Mutating a nanobody against toxin CcdB

The target is toxin CcdB from Hyphomicrobiales: MARFRVYRLKQSETLVVDLQADLFDMLKTRIVAPLIPAHNIAHVMASLNPRATINGNAYVVAIHLLAAISLNELGELIGDLSNHRDKIVAATDFAFQGF

The starting binder is a nanobody, numbered sequentially along its chain: QVQLAETGGGLVQPGGARTLSCAASESISNALDVGWYRQAPGKPRELVAEILRRGDTNYGDSLKGRFTISRDNAANTVNLQMNNLAPEDTALYYCNAEILPRRPIYEYWGQGTQVTVSS

Co-folded model of the target and the binder:
Amino acid sequence: MARFRVYRLKQSETLVVDLQADLFDMLKTRIVAPLIPAHNIAHVMASLNPRATINGNAYVVAIHLLAAISLNELGELIGDLSNHRDKIVAATDFAFQGF
Amino acid sequence: QVQLAETGGGLVQPGGARTLSCAASESISNALDVGWYRQAPGKPRELVAEILRRGDTNYGDSLKGRFTISRDNAANTVNLQMNNLAPEDTALYYCNAEILPRRPIYEYWGQGTQVTVSS
């Protein structure tokens, strides 16, 4: 498991990005945010919903929908968003700091 | 406030080429993501190409090889070279930027430029 990896959840087709710091890899849960296909979003708040691309498809990272997920719920590894880290980090900072 | 202005659209014959340019009113050197999207009538807006701050590029499905994105931070432009155009490439093309000159992230869109590929 590593921060910024993208998984499909076992019980659905939902994609999630792992946002948990690597220091905490011993935990049995990961803090994740869902990826929502960009064309399904009528209104995007860029400060909380940065755009990301996986395999040529556009998504938003729904930082306002953070959740803790058991390791057992993480399915197929789909991709890696480490190249989007600067905007994802800015969005998590905004969600918790308001700036 | 950043303004994005697209140029380079118009009519193109099948097999032709076009370069779209997006000019930004302020520096985009600190932009987190700059890119191009398109929307054909009755279809959702889709990614064409993007360049991330650190230089990685992503292309929409099946567009890599025909389309090439580049950015010139000194000129504050984002360019899209489109080759071997086909009627299915007919769409309104939009420039996009996500910018972090200060928190939070701000997103900006241009007004769009029409590309029409017709025989």

All structures and binding changes here are predicted by computation, and none is confirmed by measurement.

Problem: State how D33S+E107D alters the predicted interaction between the binder and the target.

Solution: The predicted interaction is diminished. In the starting binder, D33 in CDR1 forms a salt bridge with target K87, and E107 in CDR3 forms one with target R51 while resting against it. Serine removes one charge and aspartate shortens the reach of the other. The candidate cannot be placed reliably on the target, and either mutation could be responsible.

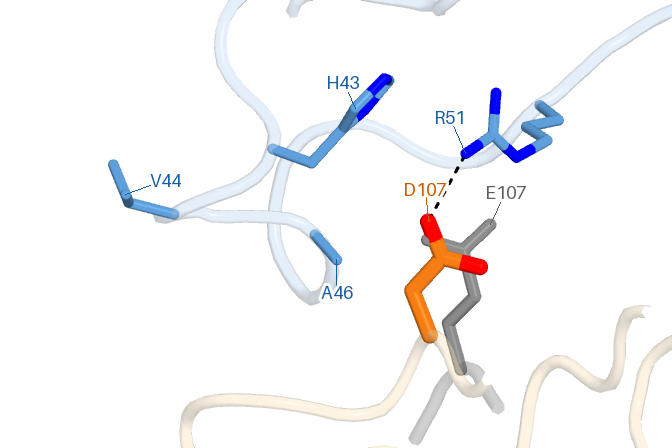
E107D near target H43, V44, A46 and R51, with the old side chain gray, the new one orange and target residues blue. These views use one predicted model apiece and draw its polar contacts as dashes; some don't hold up in repeat predictions, and the text doesn't count them.

Problem: Where does the D33S candidate land relative to the running best?

Solution: Below it, by prediction. A small, neutral serine cannot replace the salt bridge to target K87, and again no dependable binding pose emerges. In this setting the binder seems to need that charge pair. The starting design remains the running best.

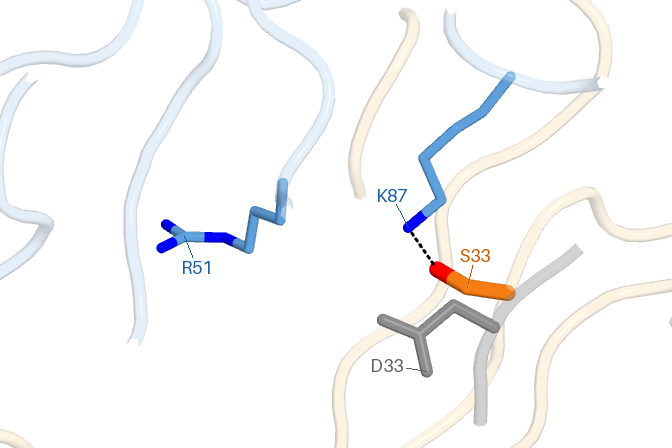
D33S with target R51 and K87.

Problem: If we introduce Y59R+R103L, does predicted binding go down?

Solution: Yes, it drops. Binder Y59 in CDR2 only grazes target G56, whereas R103 in CDR3 lies against target A90, D93 and F99 and forms a salt bridge with D93. Leucine cannot keep that bridge, which is a plausible cost, but the pose is uncertain and the two mutations cannot be separated.

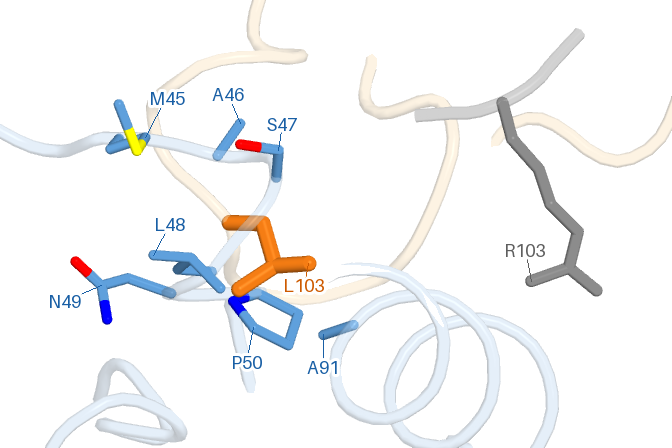
R103L laid onto the earlier design's pose, with target residues including S47, P50 and A91.

Problem: Categorise R54S+P104R by prediction: affinity-enhancing, affinity-reducing or affinity-neutral.

Solution: Affinity-enhancing, with a large predicted gain. In CDR3, R104 keeps the proline's contacts with target S47 and F94 and adds a hydrogen bond to the backbone of target F99. Arginine suits such a spot because its long stem can lie against a ring while its tip donates hydrogen bonds.

In CDR2, S54 gives up the arginine's salt bridge to target D86 and makes no lasting contact. Elsewhere, binder D61 settles against target G56 and binder R103 leaves target A90. The new hydrogen bond is an appealing explanation, though the credit belongs to the pair. Both mutations are carried into the new running best.

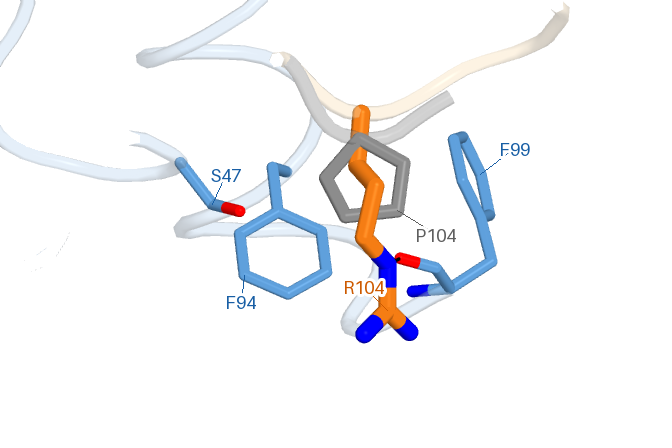
P104R with target S47, F94 and F99.

Problem: What is the net effect on predicted binding when the running best receives L32Y?

Solution: A net loss in predicted binding. Binder L32 in CDR1 rests on target K87, and the larger tyrosine reaches D86 as well. CDR3 adjusts too: E98 gains packing on target K87, I105 trades target A90 for P50, and R103 leaves target F99. The ring may disturb the fit of the neighbouring loop more than its extra contact repays.

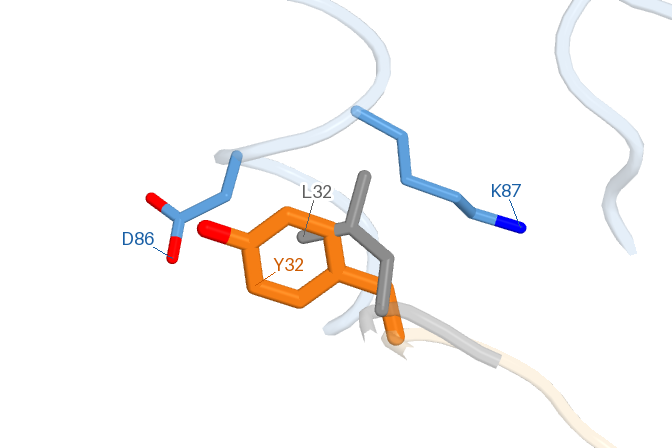
L32Y with target D86 and K87.

Problem: State how D56V+R104S alters the modelled interaction.

Solution: The modelled interaction is greatly diminished, and no reliable pose is found. Binder D56 in CDR2 only brushes target N83 at this stage, while R104 lies on target S47 and F94 and bonds to the F99 backbone. Serine is probably too short to do the arginine's work, although placing a nonpolar valine beside N83 may also contribute.

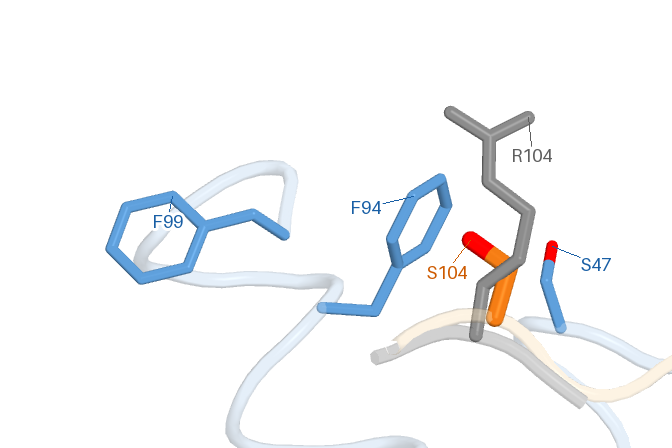
R104S with target S47, F94 and F99.

Problem: Where does L32K+E50N land relative to the running best?

Solution: Far below it in the predictions. Lysine puts a positive charge where binder L32 touches target K87, itself positive. In CDR2, asparagine is shorter than E50 and may not reach its hydrogen-bond partner, target T53. Both explanations are inferences, since the candidate has no trustworthy pose.

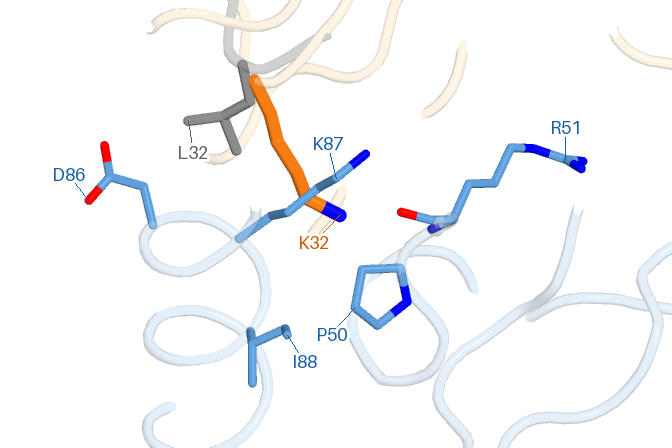
L32K laid onto the earlier design's pose, with target P50, R51, D86, K87 and I88.

Problem: If we introduce L52V+R104I, does predicted binding go down?

Solution: Yes, it falls. Binder L52 in CDR2 spans target N83 and H84, but the shorter valine reaches only N83. I104 lies against target F94 and F99, yet loses S47 and has no side-chain donor for the F99 backbone.

Binder L32 gains target D86, while D61 leaves target G56 and the I105 backbone loses a hydrogen bond to target S47. Nonpolar contact at 104 apparently does not cover the pair's combined losses.

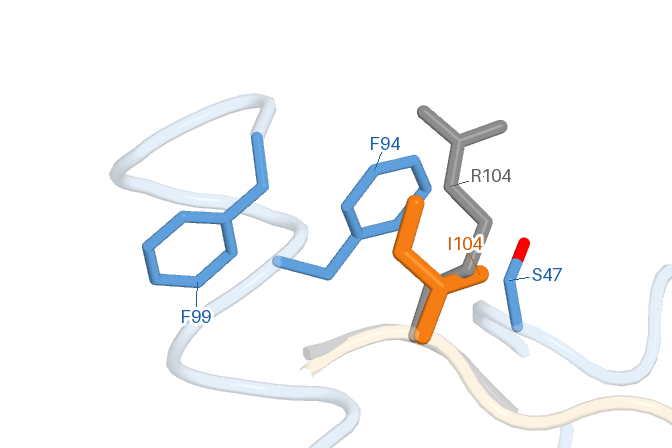
R104I with target S47, F94 and F99.

Problem: Categorise D33S on the present running best: is it predicted to enhance affinity, reduce it or leave it alone?

Solution: Affinity-enhancing, by prediction. The salt bridge to target K87 goes, and S33 only skims that lysine. Meanwhile binder L32 extends onto target D86 and binder D56 forms a hydrogen bond with target N83, although D61's packing on target G56 and the I105 backbone bond to target S47 are lost.

The same mutation hurts the starting design, so its effect depends on its surroundings. With S54 and R104 present, the binder may rely less on the bridge and be free to settle differently. D33S joins the running best.

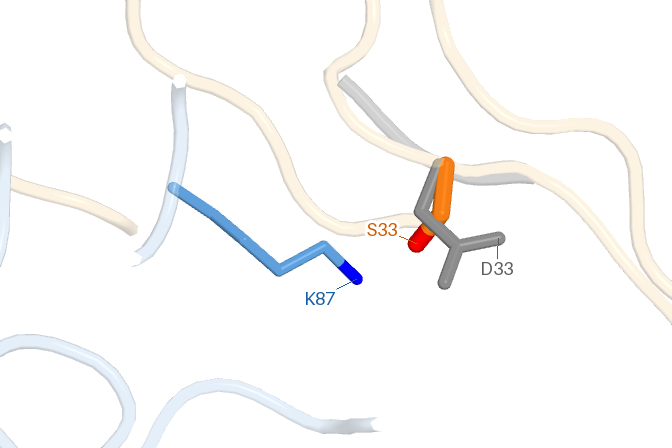
D33S with target K87.

Problem: What is the net effect of L52I+I105L on predicted binding?

Solution: A large net loss is predicted. I52 still touches target N83 and H84. In CDR3, I105 sits against target A46, K87 and A90, whereas leucine keeps K87, exchanges the alanines for P50 and makes a backbone hydrogen bond to S47.

Binder L100 gains target D86, but the hydrogen bonds from binder D56 to target N83 and binder R104 to target F99 both disappear. These mutations only move a branch in each side chain, which suggests that exact shape matters at one or both sites.

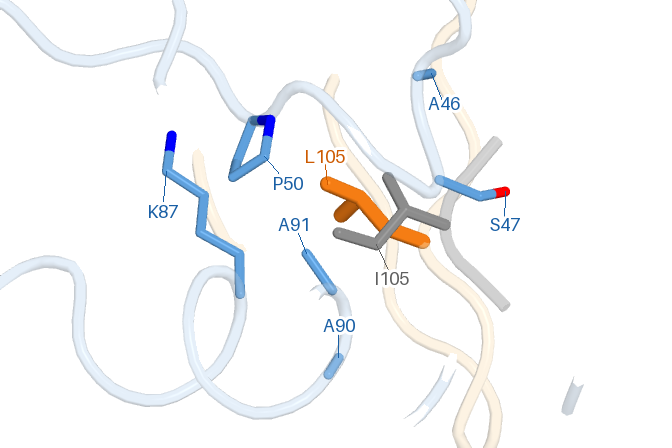
I105L with target A46, S47, P50, K87, A90 and A91.

Problem: State how R104W alters the predicted interaction.

Solution: It is predicted to be sharply diminished. Tryptophan might seem a good partner for target F94 and F99, but no convincing pose results. Its broad, rigid ring probably cannot copy the way arginine lies along target S47 and F94 and reaches the F99 backbone. This single mutation shows that the side chain at 104 matters in its own right.

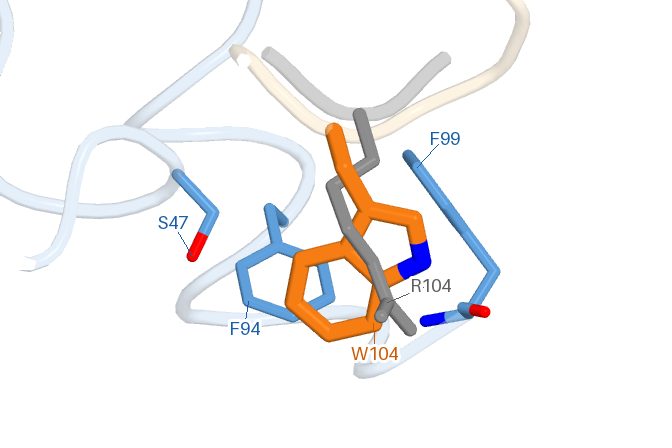
R104W laid onto the earlier design's pose, with target S47, F94 and F99.

Problem: Where does L52Y+R53K land relative to the running best?

Solution: Far below it, as modelled, and without a reliable pose. Tyrosine adds bulk where binder L52 fits against target N83 and H84. Its CDR2 neighbour R53 forms a salt bridge with target D86, and lysine keeps the charge but lacks arginine's forked tip. Crowding, a poorer bridge or both could explain the result.

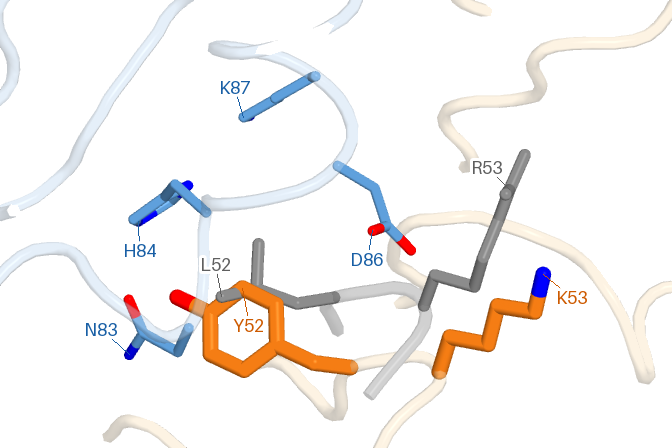
L52Y+R53K with target N83, H84, D86 and K87.

Problem: If we introduce I105K, does predicted binding go down?

Solution: Yes, it drops steeply, and the pose becomes uncertain. Binder I105 occupies a largely nonpolar spot formed by target A46, A90 and the side of K87. Lysine would bring a charge into that spot, close to another positive charge, which likely makes it a poor match.

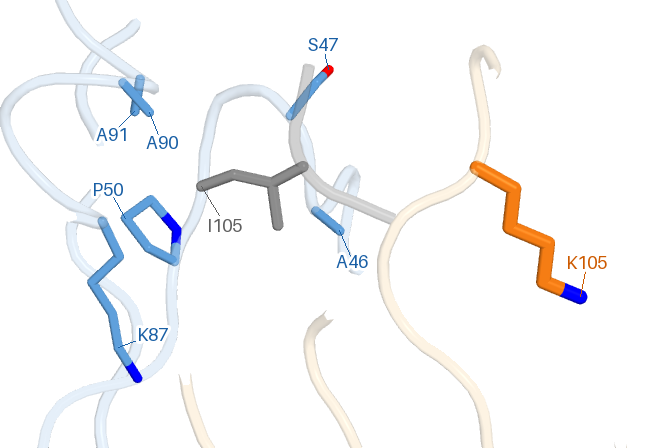
I105K laid onto the earlier design's pose, with target A46, S47, P50, K87, A90 and A91.

Problem: Categorise the predicted effect of N58Y: affinity-enhancing, affinity-reducing or affinity-neutral.

Solution: Strongly affinity-reducing in the predictions. Binder N58 in CDR2 rests on target T53. Tyrosine keeps that contact, adds target H84 and forms a hydrogen bond with target N83, so the local contacts do not explain the loss. Farther away, binder R104 loses its bond to the target F99 backbone, hinting that the ring shifts how the whole binder sits.

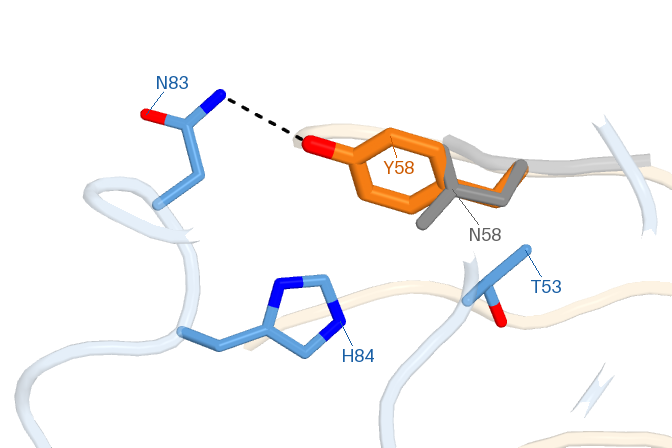
N58Y with target T53, N83 and H84.

Problem: What is the net effect of E50Q+D56E on predicted binding?

Solution: A large predicted loss. Binder Q50 keeps the hydrogen bond to target T53, and E56 keeps the one to target N83 while also packing against it. Again, though, binder R104 loses its bond to the target F99 backbone. Removing a charge at 50 or lengthening the side chain at 56 may nudge the binder, but the contacts do not say which.

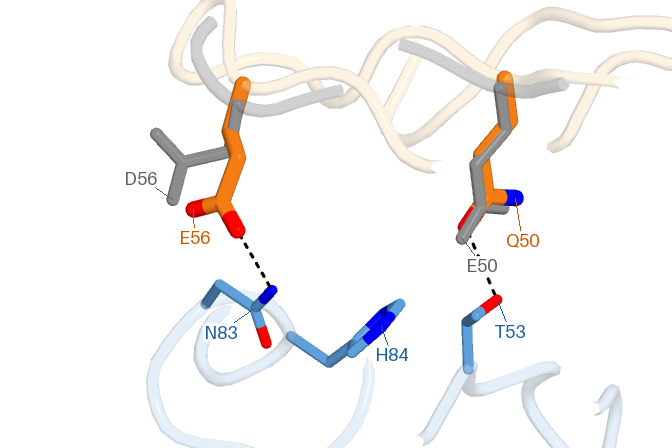
E50Q+D56E with target T53, N83 and H84.

Problem: State how L52K+D56R alters the modelled interaction.

Solution: The modelled interaction is much diminished. Two long, positive side chains replace the binder's leucine on target N83 and H84 and the aspartate that accepts a hydrogen bond from N83. No dependable pose remains. The added charge may sit badly with nearby target K87, though neither mutation can be singled out.

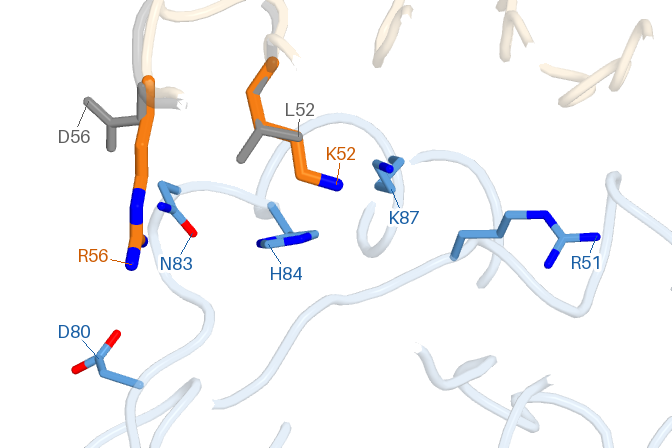
L52K+D56R laid onto the earlier design's pose, with target R51, D80, N83, H84 and K87.

Problem: Where does R103L land relative to the running best?

Solution: Far below it, by prediction, with no secure pose. Binder R103 now only packs on target F99, so its former salt bridge to target D93 cannot account for the loss. Arginine's length or its charged, flat tip may suit the aromatic ring, or it may support the shape of CDR3 in a way leucine does not.

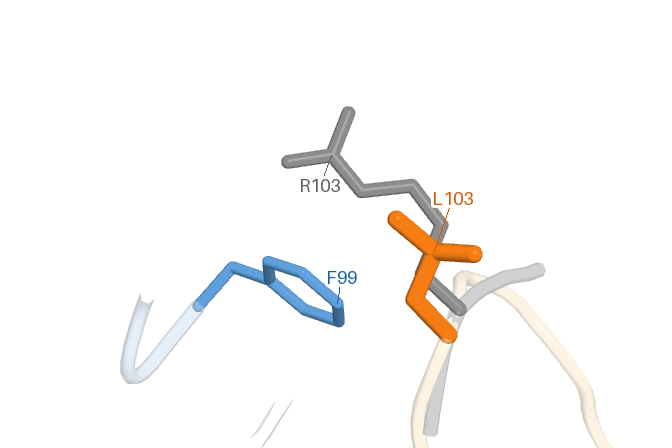
R103L laid onto the earlier design's pose, with target F99.

Problem: If we introduce L52R, does predicted binding go down?

Solution: Yes, it drops heavily, and the candidate cannot be placed with confidence. A long, charged arginine replaces the binder's compact leucine against target N83 and H84. Every candidate that changes this position fares worse, consistent with a preference for leucine's size and shape, though only this one changes it alone.

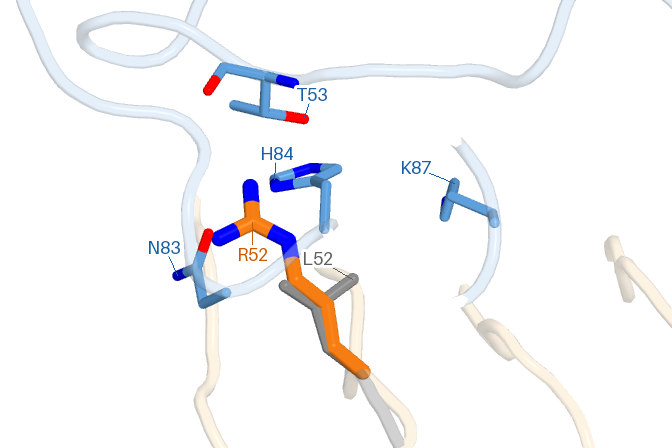
L52R laid onto the earlier design's pose, with target T53, N83, H84 and K87.

The overall best design carries D33S+R54S+P104R. It is predicted to bind far better than the start, with moderate confidence in its modelled interface.

Its sequence is: QVQLAETGGGLVQPGGARTLSCAASESISNALSVGWYRQAPGKPRELVAEILRSGDTNYGDSLKGRFTISRDNAANTVNLQMNNLAPEDTALYYCNAEILPRRRIYEYWGQGTQVTVSS

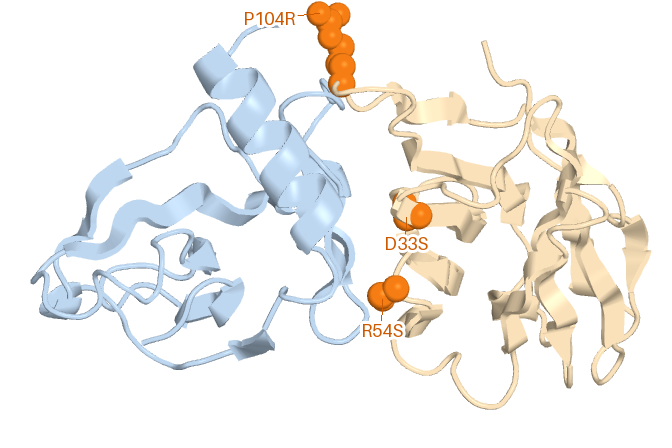
The whole final complex, with the target pale blue, the binder pale orange and the side chains that differ from the start as orange spheres.

Against this target, the predictions favor a CDR3 with arginine at 104, lying on target S47 and F94 and bonding to the F99 backbone, and another arginine at 103 against F99. They favor nonpolar side chains along the target helix bearing D86, K87 and A90, supplied by binder L32, L100 and I105. Binder E98 and E107 offer negative charges to target K87 and R51, with W109 also resting on R51, although these roles are not tested by single mutations.

In CDR2, the favored arrangement keeps L52 on target N83 and H84, R53 paired with target D86, E50 and D56 hydrogen-bonded to target T53 and N83, and a small N58 on T53. Serine at 54 is favored together with R104, and serine at 33 only once that pair is present.

The predictions disfavor aromatic rings at binder positions 32, 58 and 104, positive charges at 52 and 105, and leucine at 103. Even conservative swaps deserve caution, and extra local contacts do not pay off in candidates that lose the hydrogen bond from binder R104 to target F99.